Biochemist: The target is a PIN domain-containing protein from unclassified Euryarchaeota, possibly just one domain of it: MRAAVDASPLIYLTKIGRLDVLDQYEEILVPPEVLSEIDRGLAAGHPEALEVRRLVEKGRLRVRAARKPRAEWNLDPGEAAVLALARRAKVDEVITDDRAAIGVAKYIGLRPVSVPFLLLRERRAGRLSQRDFEAALRRLLGTGYYLSPELHARLIAAGRE

The starting design is a 70-residue minibinder: NYLDREVTDEEALAMLLEMLKAEGMGGAIDDLIEYFKYFREYVKWPLTIRQVEYMFEDFKKYLKEEAEAQ

Structure prediction before any mutation:
Amino acid sequence: MRAAVDASPLIYLTKIGRLDVLDQYEEILVPPEVLSEIDRGLAAGHPEALEVRRLVEKGRLRVRAARKPRAEWNLDPGEAAVLALARRAKVDEVITDDRAAIGVAKYIGLRPVSVPFLLLRERRAGRLSQRDFEAALRRLLGTGYYLSPELHARLIAAGRE
Amino acid sequence: NYLDREVTDEEALAMLLEMLKAEGMGGAIDDLIEYFKYFREYVKWPLTIRQVEYMFEDFKKYLKEEAEAQ
Repeated sequence: MRAAVDASPLIYLTKIGRLDVLDQYEEILVPPEVLSEIDRGLAAGHPEALEVRRLVEKGRLRVRAARKPRAEWNLDPGEAAVLALARRAKVDEVITDDRAAIGVAKYIGLRPVSVPFLLLRERRAGRLSQRDFEAALRRLLGTGYYLSPELHARLIAAGRE
Repeated sequence: NYLDREVTDEEALAMLLEMLKAEGMGGAIDDLIEYFKYFREYVKWPLTIRQVEYMFEDFKKYLKEEAEAQ
């Protein structure tokens, strides 16, 4: 399975120590705009960019340019670049947590996936225990990632199924 | 590993142009230069030999994808 990934999933997965969930993909594409966004965080004292660089150096993240995104999408440059790349390269999934980007992805026929559902998929595949899945969700909340109490409870229940 | 050393932008571009020539793709020189400049506008950290090789493979896929979108 092949994916294109946005900046925020990379940051959140790094913060919770779960970049390994990306191993469910054979290939992960990242546009240069997303890497630029992550590097600006490093300059601001956020070390997550160092782990992302390591993935690029290993060839786990393949950096690929795309045609300029459609202005009519009204998205931030990184999000627009992810969707343009995802469509051009015909990936199976787009890893993004942004509601506007999710909406555009669905509109143009792409399959969006968020960080909590990557974790749930690892749990349901048996690569995470229920305990570790619940801990990862708590760590995700601790980073400032928003999960409504209802969605959080539903994710926990779905992990038990 | 000594073989995966950091390279300057000048070295990286020279490597890319040599790979392009070796594959008989001289007609894509301007596209490659534009691609490299675009990439380096956003990606500022030092490149290694391995990363330059990845960039060349990804550039070829970019050209194919652009042609298919026409």

Where do they meet?

Structural biologist: The binder's second helix and the following loop cover target residues including Pro32, Leu35, Val56 and Ala65. Its third helix runs along a charged stretch that includes the target's Arg62, Arg64 and Arg88. All the structures and binding effects here are computed, not measured.

Biochemist: What happens with arginine in place of the binder's Tyr35, histidine in place of Tyr42 and proline in place of Ala69?

Structural biologist: That variant is predicted to bind more weakly. Arg35 and His42 keep the tyrosines' contacts and add hydrogen bonds, but Pro69 loses alanine's contact with target Arg88, and binder Asp58 loses its salt bridge to target Arg64. Proline may disturb the third helix, though no single mutation can be blamed.

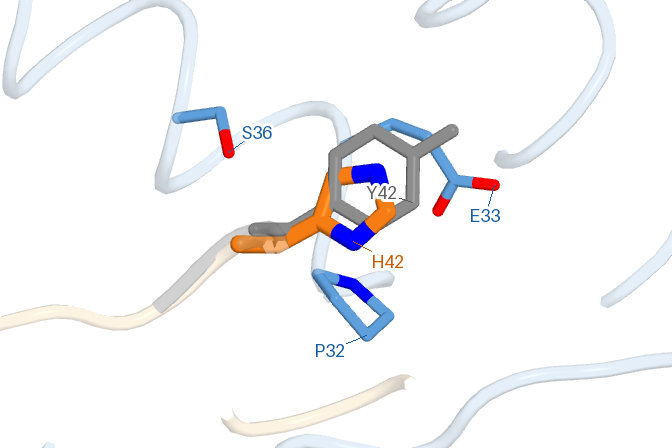
Histidine in place of binder Tyr42, with the old side chain gray, the new one orange and target Pro32, Glu33 and Ser36 blue. Each close-up shows one of several predicted models, with close polar atoms joined by dashes; the description keeps to bonds found in a majority of the models.

Biochemist: And aspartate in place of the binder's Tyr54?

Structural biologist: The calculation strongly disfavors it. The tyrosine, on the third helix, rests against target Lys58, Gly59 and Arg62, while the variant has no reliably predicted placement. Despite the positive neighbors, a short, charged side chain seems a poor substitute for that nonpolar surface.

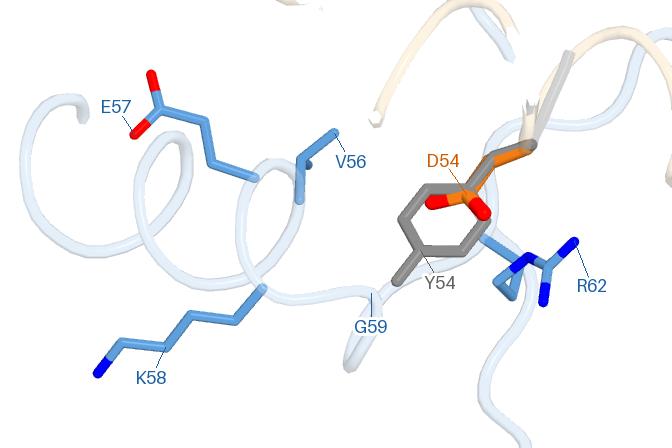
Aspartate in place of binder Tyr54, near target Lys58, Gly59 and Arg62.

Biochemist: What about phenylalanine in place of the binder's Tyr42?

Structural biologist: Predicted binding is essentially unchanged. Either ring lies against target Pro32, Glu33 and Ser36, suggesting that the hydroxyl adds little. The starting design remains the template, the best so far and the basis for further mutations.

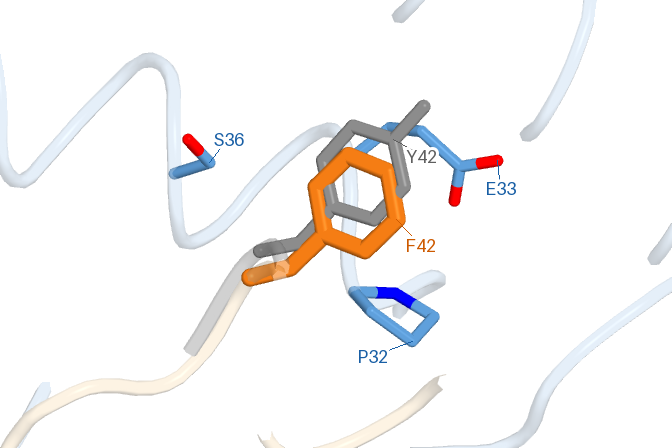
Phenylalanine in place of binder Tyr42, beside target Pro32, Glu33 and Ser36.

Biochemist: Suppose the binder has phenylalanine in place of Tyr35 and asparagine in place of Tyr42.

Structural biologist: It is predicted to bind much more weakly. In the template these second-helix residues cover target Ala65 and the Pro32 patch, respectively; the variant cannot be positioned with confidence. Losing the ring at 42 is a plausible cause, but the two mutations are not separated.

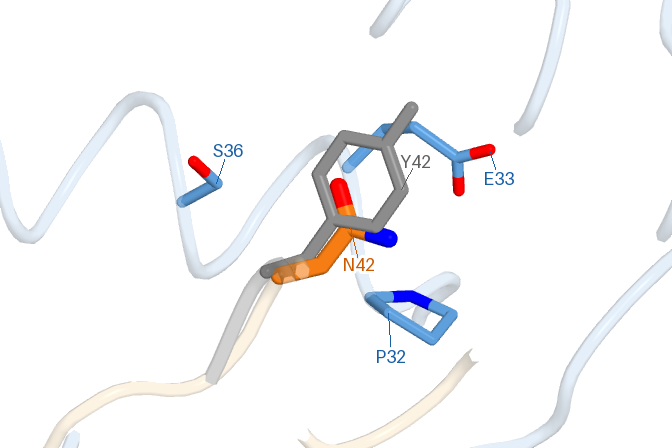
Asparagine in place of binder Tyr42, near target Pro32, Glu33 and Ser36.

Biochemist: How about glutamine in place of the binder's Glu53, with leucine in place of Tyr54?

Structural biologist: This pair is favored by the calculation and becomes the template. Position 53 has no lasting target contact before or after, and Leu54 only grazes target Val56, Gly59 and Arg62, where tyrosine made fuller contact. The contacts don't explain the gain, and either mutation could be responsible.

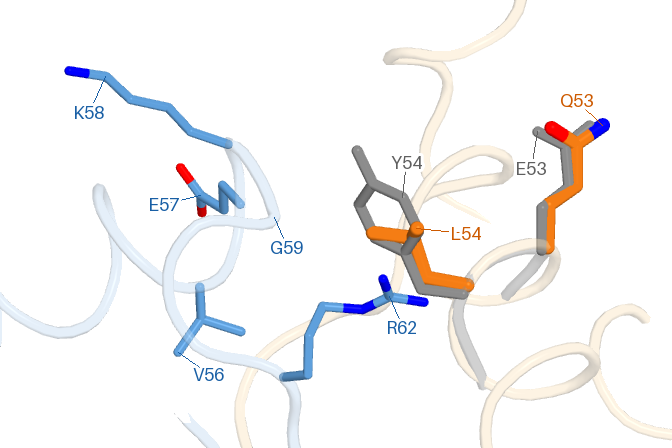
Leucine in place of binder Tyr54 and glutamine in place of Glu53, with target Val56, Gly59 and Arg62.

Biochemist: What if the binder then takes tyrosine in place of Phe39, glutamine in place of Leu54 and aspartate in place of Glu65?

Structural biologist: Predicted binding is far weaker, with no dependable arrangement of the complex. The template's Phe39 touches target Val63, and its Glu65 forms a salt bridge with target Arg64 while lying against Arg88 and Ala89. Aspartate might not reach as far, and the other mutations add polarity, so each is a suspect.

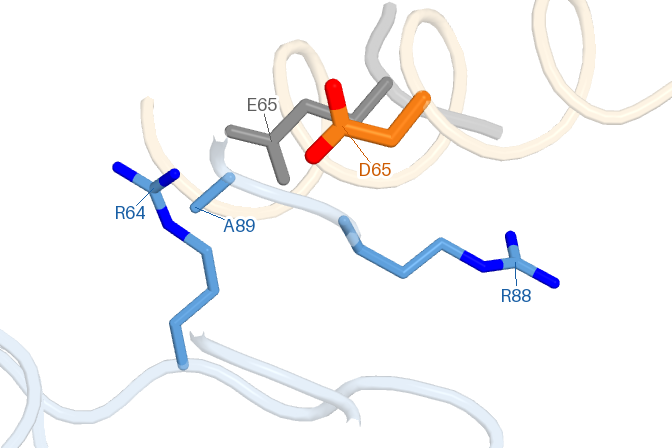
Aspartate in place of binder Glu65, near target Arg64, Arg88 and Ala89.

Biochemist: And threonine in place of the binder's Phe39, alone?

Structural biologist: That is predicted to bind more tightly, and it joins the template. Where the ring pressed on target Val63, threonine just brushes Pro32, Val63 and Ala65. Binder Tyr38 also loses contact with target Pro32, so added packing is not the explanation. Perhaps a smaller residue lets the second helix settle more comfortably.

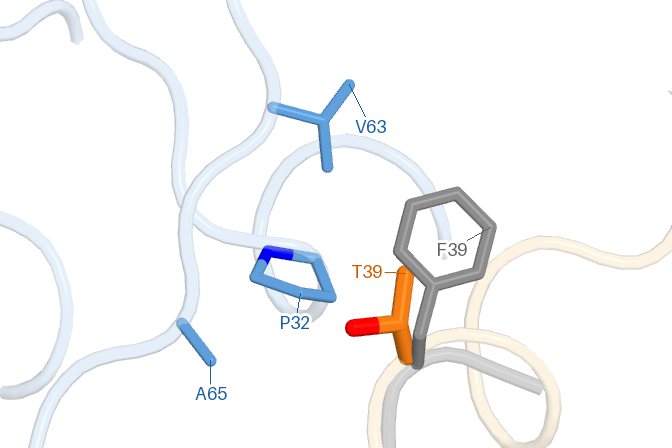
Threonine in place of binder Phe39, near target Pro32, Val63 and Ala65.

Biochemist: What does glycine in place of the binder's Lys61 do?

Structural biologist: The calculation disfavors it. Although close to the target's positive Arg62 and Arg64, the lysine forms a salt bridge with target Glu27 and lies along Arg64. Glycine keeps only a faint contact with Arg64, and its flexibility may also loosen the third helix.

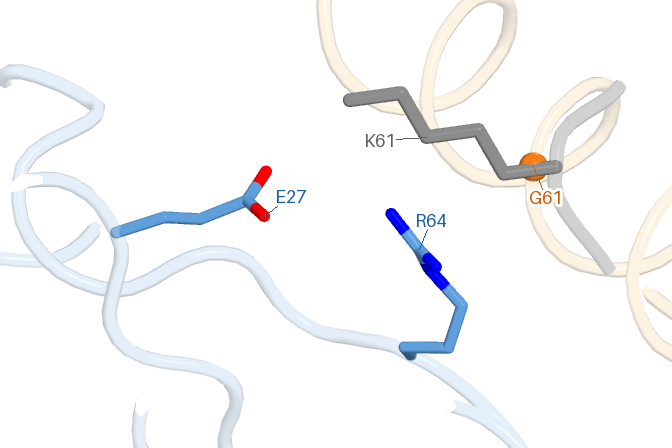
Glycine in place of binder Lys61, with target Glu27 and Arg64.

Biochemist: And asparagine in place of the binder's Asp58?

Structural biologist: It is strongly disfavored by the calculation. The aspartate, on the third helix, forms salt bridges with target Arg62 and Arg64; with asparagine, the binder's position becomes uncertain. The two are similar in size, so the negative charge probably matters, even with target Glu27 nearby.

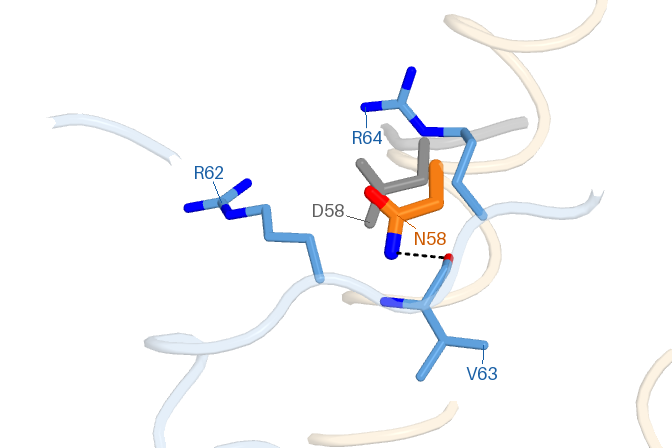
Asparagine in place of binder Asp58, near target Arg62, Val63 and Arg64.

Biochemist: What about isoleucine in place of the binder's Glu6, together with glycine in place of Lys61?

Structural biologist: This variant is predicted to bind far more weakly. The salt bridge to target Glu27 goes again, and binder Tyr35 loses a hydrogen bond to the backbone of target Ala65. Position 6 makes no persistent target contact, yet the drop is larger than with glycine alone.

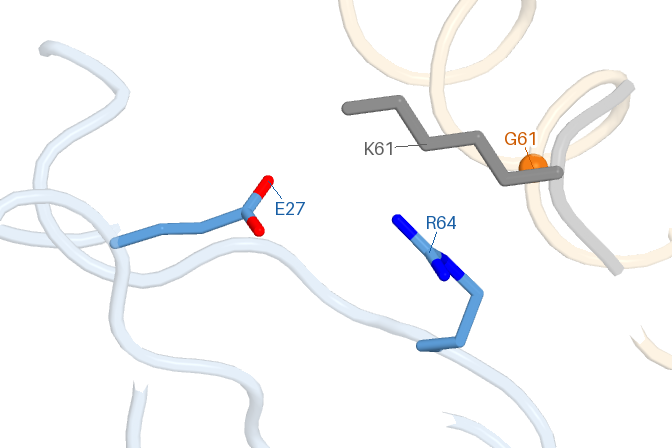
Glycine in place of binder Lys61, beside target Glu27 and Arg64.

Biochemist: Then how does isoleucine in place of the binder's Glu6 fare by itself?

Structural biologist: Weaker binding is predicted, though less severely than for the pair. Neither side chain at this loop position holds a target contact, so the interface offers no explanation. Trading a charge for a greasy group might affect the binder's own fold.

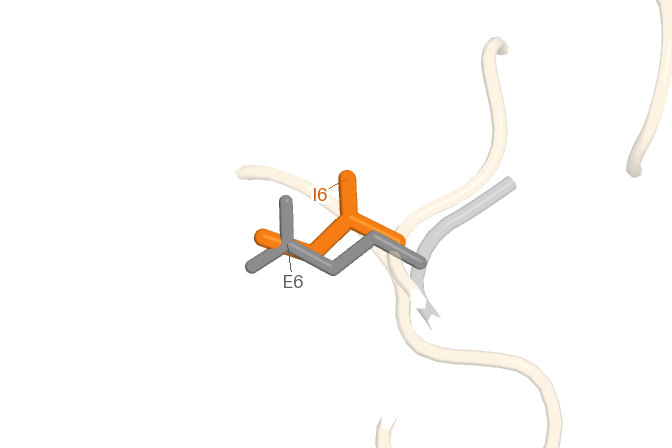
Isoleucine in place of binder Glu6, with no target residue close enough to be drawn.

Biochemist: Consider glycine in place of the binder's Asp58, phenylalanine in place of Tyr62 and leucine in place of Glu66.

Structural biologist: The calculation heavily disfavors them, and yields no trustworthy complex. They remove the groups behind Asp58's salt bridges, Tyr62's hydrogen bond to target Arg67, and Glu66's salt bridges to target Arg67 and Arg88. Losing the charge at 58 might suffice, judging from asparagine, so we learn little about the other two.

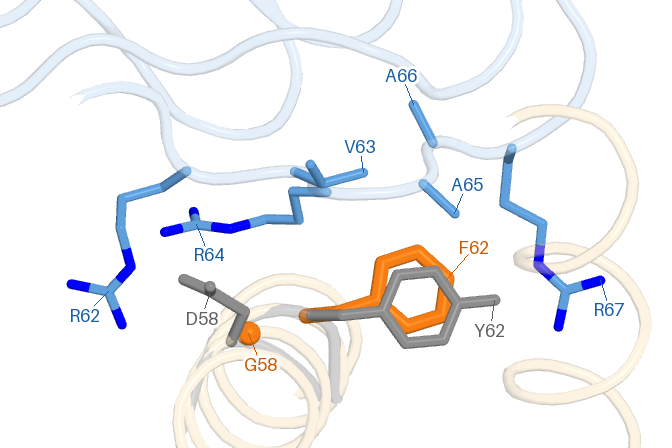
Glycine in place of binder Asp58 and phenylalanine in place of Tyr62, overlaid on the template's binding position near target Arg62, Arg64, Ala65 and Arg67.

Biochemist: What of glutamate in place of the binder's Asp31, with leucine in place of Gln51?

Structural biologist: Much weaker binding is predicted, and it is unclear where the variant would sit. In the template, Asp31 on the second helix has no regular target contact, while Gln51 on the third leans on target Glu57. Those contacts don't reveal which mutation is at fault.

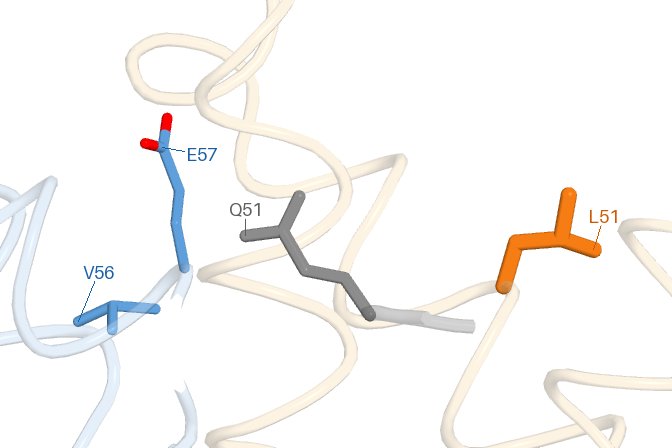
Leucine in place of binder Gln51, overlaid on the template's binding position near target Val56 and Glu57.

Biochemist: And tyrosine in place of the binder's Trp45, histidine in place of Asp58 and glutamine in place of Lys61?

Structural biologist: That combination is also predicted to bind far more weakly, with no convincing placement. The template's Trp45 reaches from its loop to target Leu35, Asp39, Arg53 and Val56. Tyrosine offers less surface, and the other mutations remove the charges that pair with target Arg62, Arg64 and Glu27. Any of these could contribute.

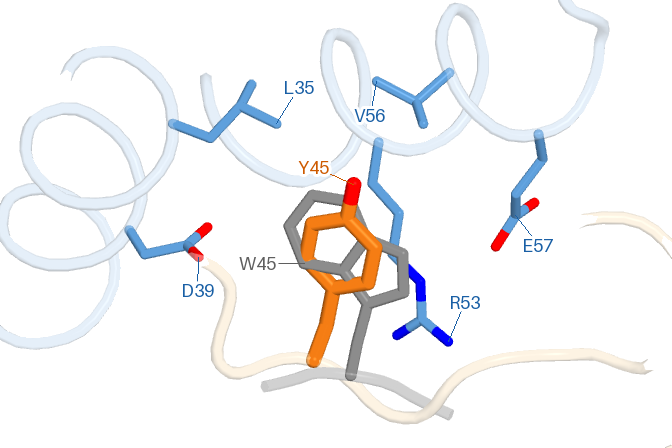
Tyrosine in place of binder Trp45, near target Leu35, Asp39, Arg53 and Val56.

Biochemist: What happens with glutamate in place of the binder's Ile29, valine in place of Thr39 and leucine in place of Gln51?

Structural biologist: The variant is predicted to bind more tightly and becomes the template. Position 29 stays out of steady contact, Val39 lightly touches target Pro32 and Val63, and Leu51 leans on target Glu57 as glutamine did. Elsewhere, binder Trp45 gains a hydrogen bond to target Asp39, Leu54 settles onto target Gly59, and Glu66 onto target Arg88. The credit can't be divided, but Leu51 is evidently acceptable here, so its earlier loss may reflect Glu31 or the different context.

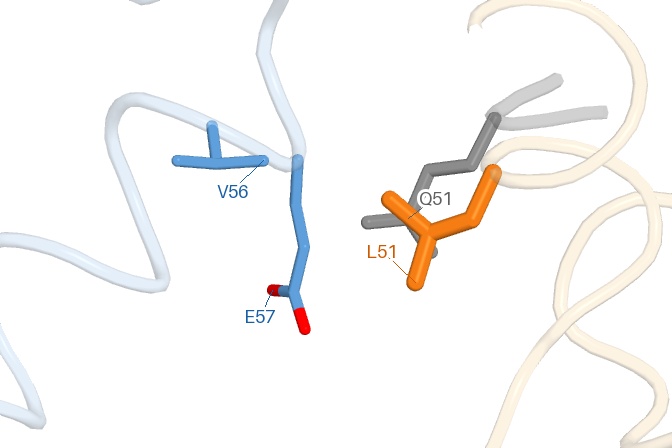
Leucine in place of binder Gln51, beside target Val56 and Glu57.

Biochemist: How about asparagine in place of the binder's Trp45?

Structural biologist: Predicted binding weakens sharply. Asparagine only skims target Asp39 and Arg53, losing the hydrogen bond to Asp39 and the packing against Leu35 and Val56. Tryptophan probably suits this spot because it combines a broad nonpolar face with a hydrogen-bond donor.

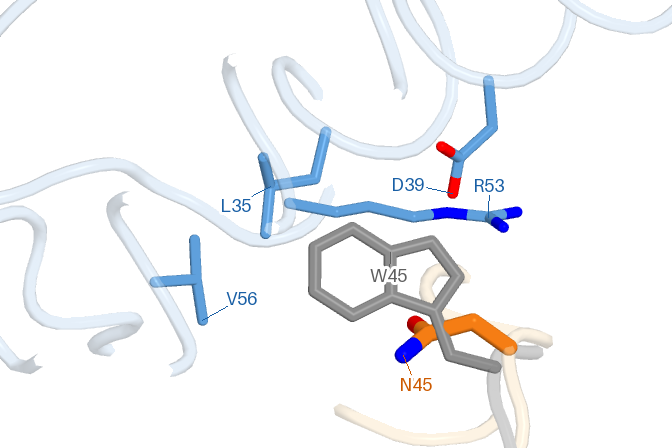
Asparagine in place of binder Trp45, near target Leu35, Asp39, Arg53 and Val56.

Biochemist: And phenylalanine in place of the binder's Leu54, with lysine in place of Glu66?

Structural biologist: The calculation strongly disfavors the pair. Phe54 meets target Pro47 instead of Gly59, indicating that the binder has shifted. Lys66 has no stable target contact, whereas glutamate formed a salt bridge with target Arg88. Charge repulsion is a reasonable guess, though the ring may contribute too.

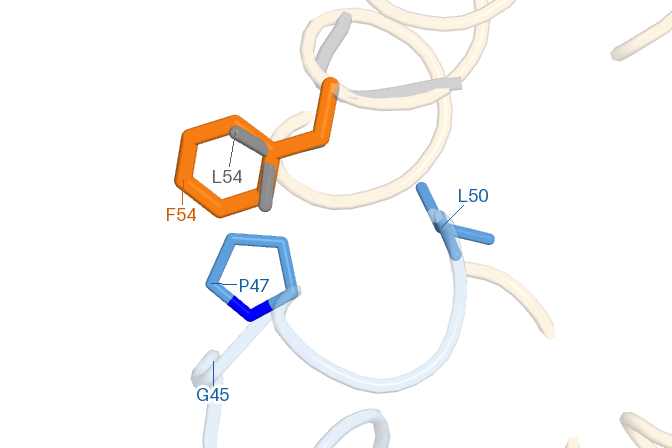
Phenylalanine in place of binder Leu54, with the old binder overlaid on the new binding position near target Gly45, Pro47 and Leu50.

Biochemist: Which design comes out best overall?

Structural biologist: The template carrying Glu29, Val39, Leu51, Gln53 and Leu54. It is predicted to bind much more tightly than the starting design, with a confidently modelled interface: NYLDREVTDEEALAMLLEMLKAEGMGGAEDDLIEYFKYVREYVKWPLTIRLVQLMFEDFKKYLKEEAEAQ

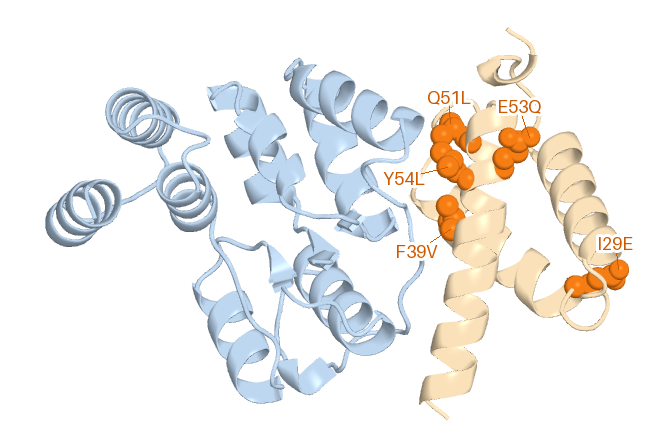
The final complex, with the target pale blue, the binder pale orange and side chains that differ from the start as orange spheres.

Biochemist: So what does this target want from a binder?

Structural biologist: The predictions favor nonpolar packing beside matched charges. Binder Trp45 covers target Leu35 and Val56 and hydrogen-bonds to Asp39. At binder position 42, tyrosine or phenylalanine serves against target Pro32, with Val43 alongside, while binder Tyr35, Tyr38 and Tyr62 surround target Ala65. Position 39 does better with threonine than phenylalanine. Valine there and leucines at 51 and 54 belong to the best design, although each arrived with other mutations.

On the third helix, the predictions favor a negative Asp58 facing target Arg62 and Arg64, and a positive Lys61 facing target Glu27. Binder Glu65 and Glu66 pair with target Arg64 and Arg88, respectively, though the evidence for keeping them comes only from combined mutations. The calculations argue against neutralizing the binder's Asp58, shrinking Trp45 to a small polar residue, or putting aspartate at 54, glycine at 61 or, even away from the interface, isoleucine at 6.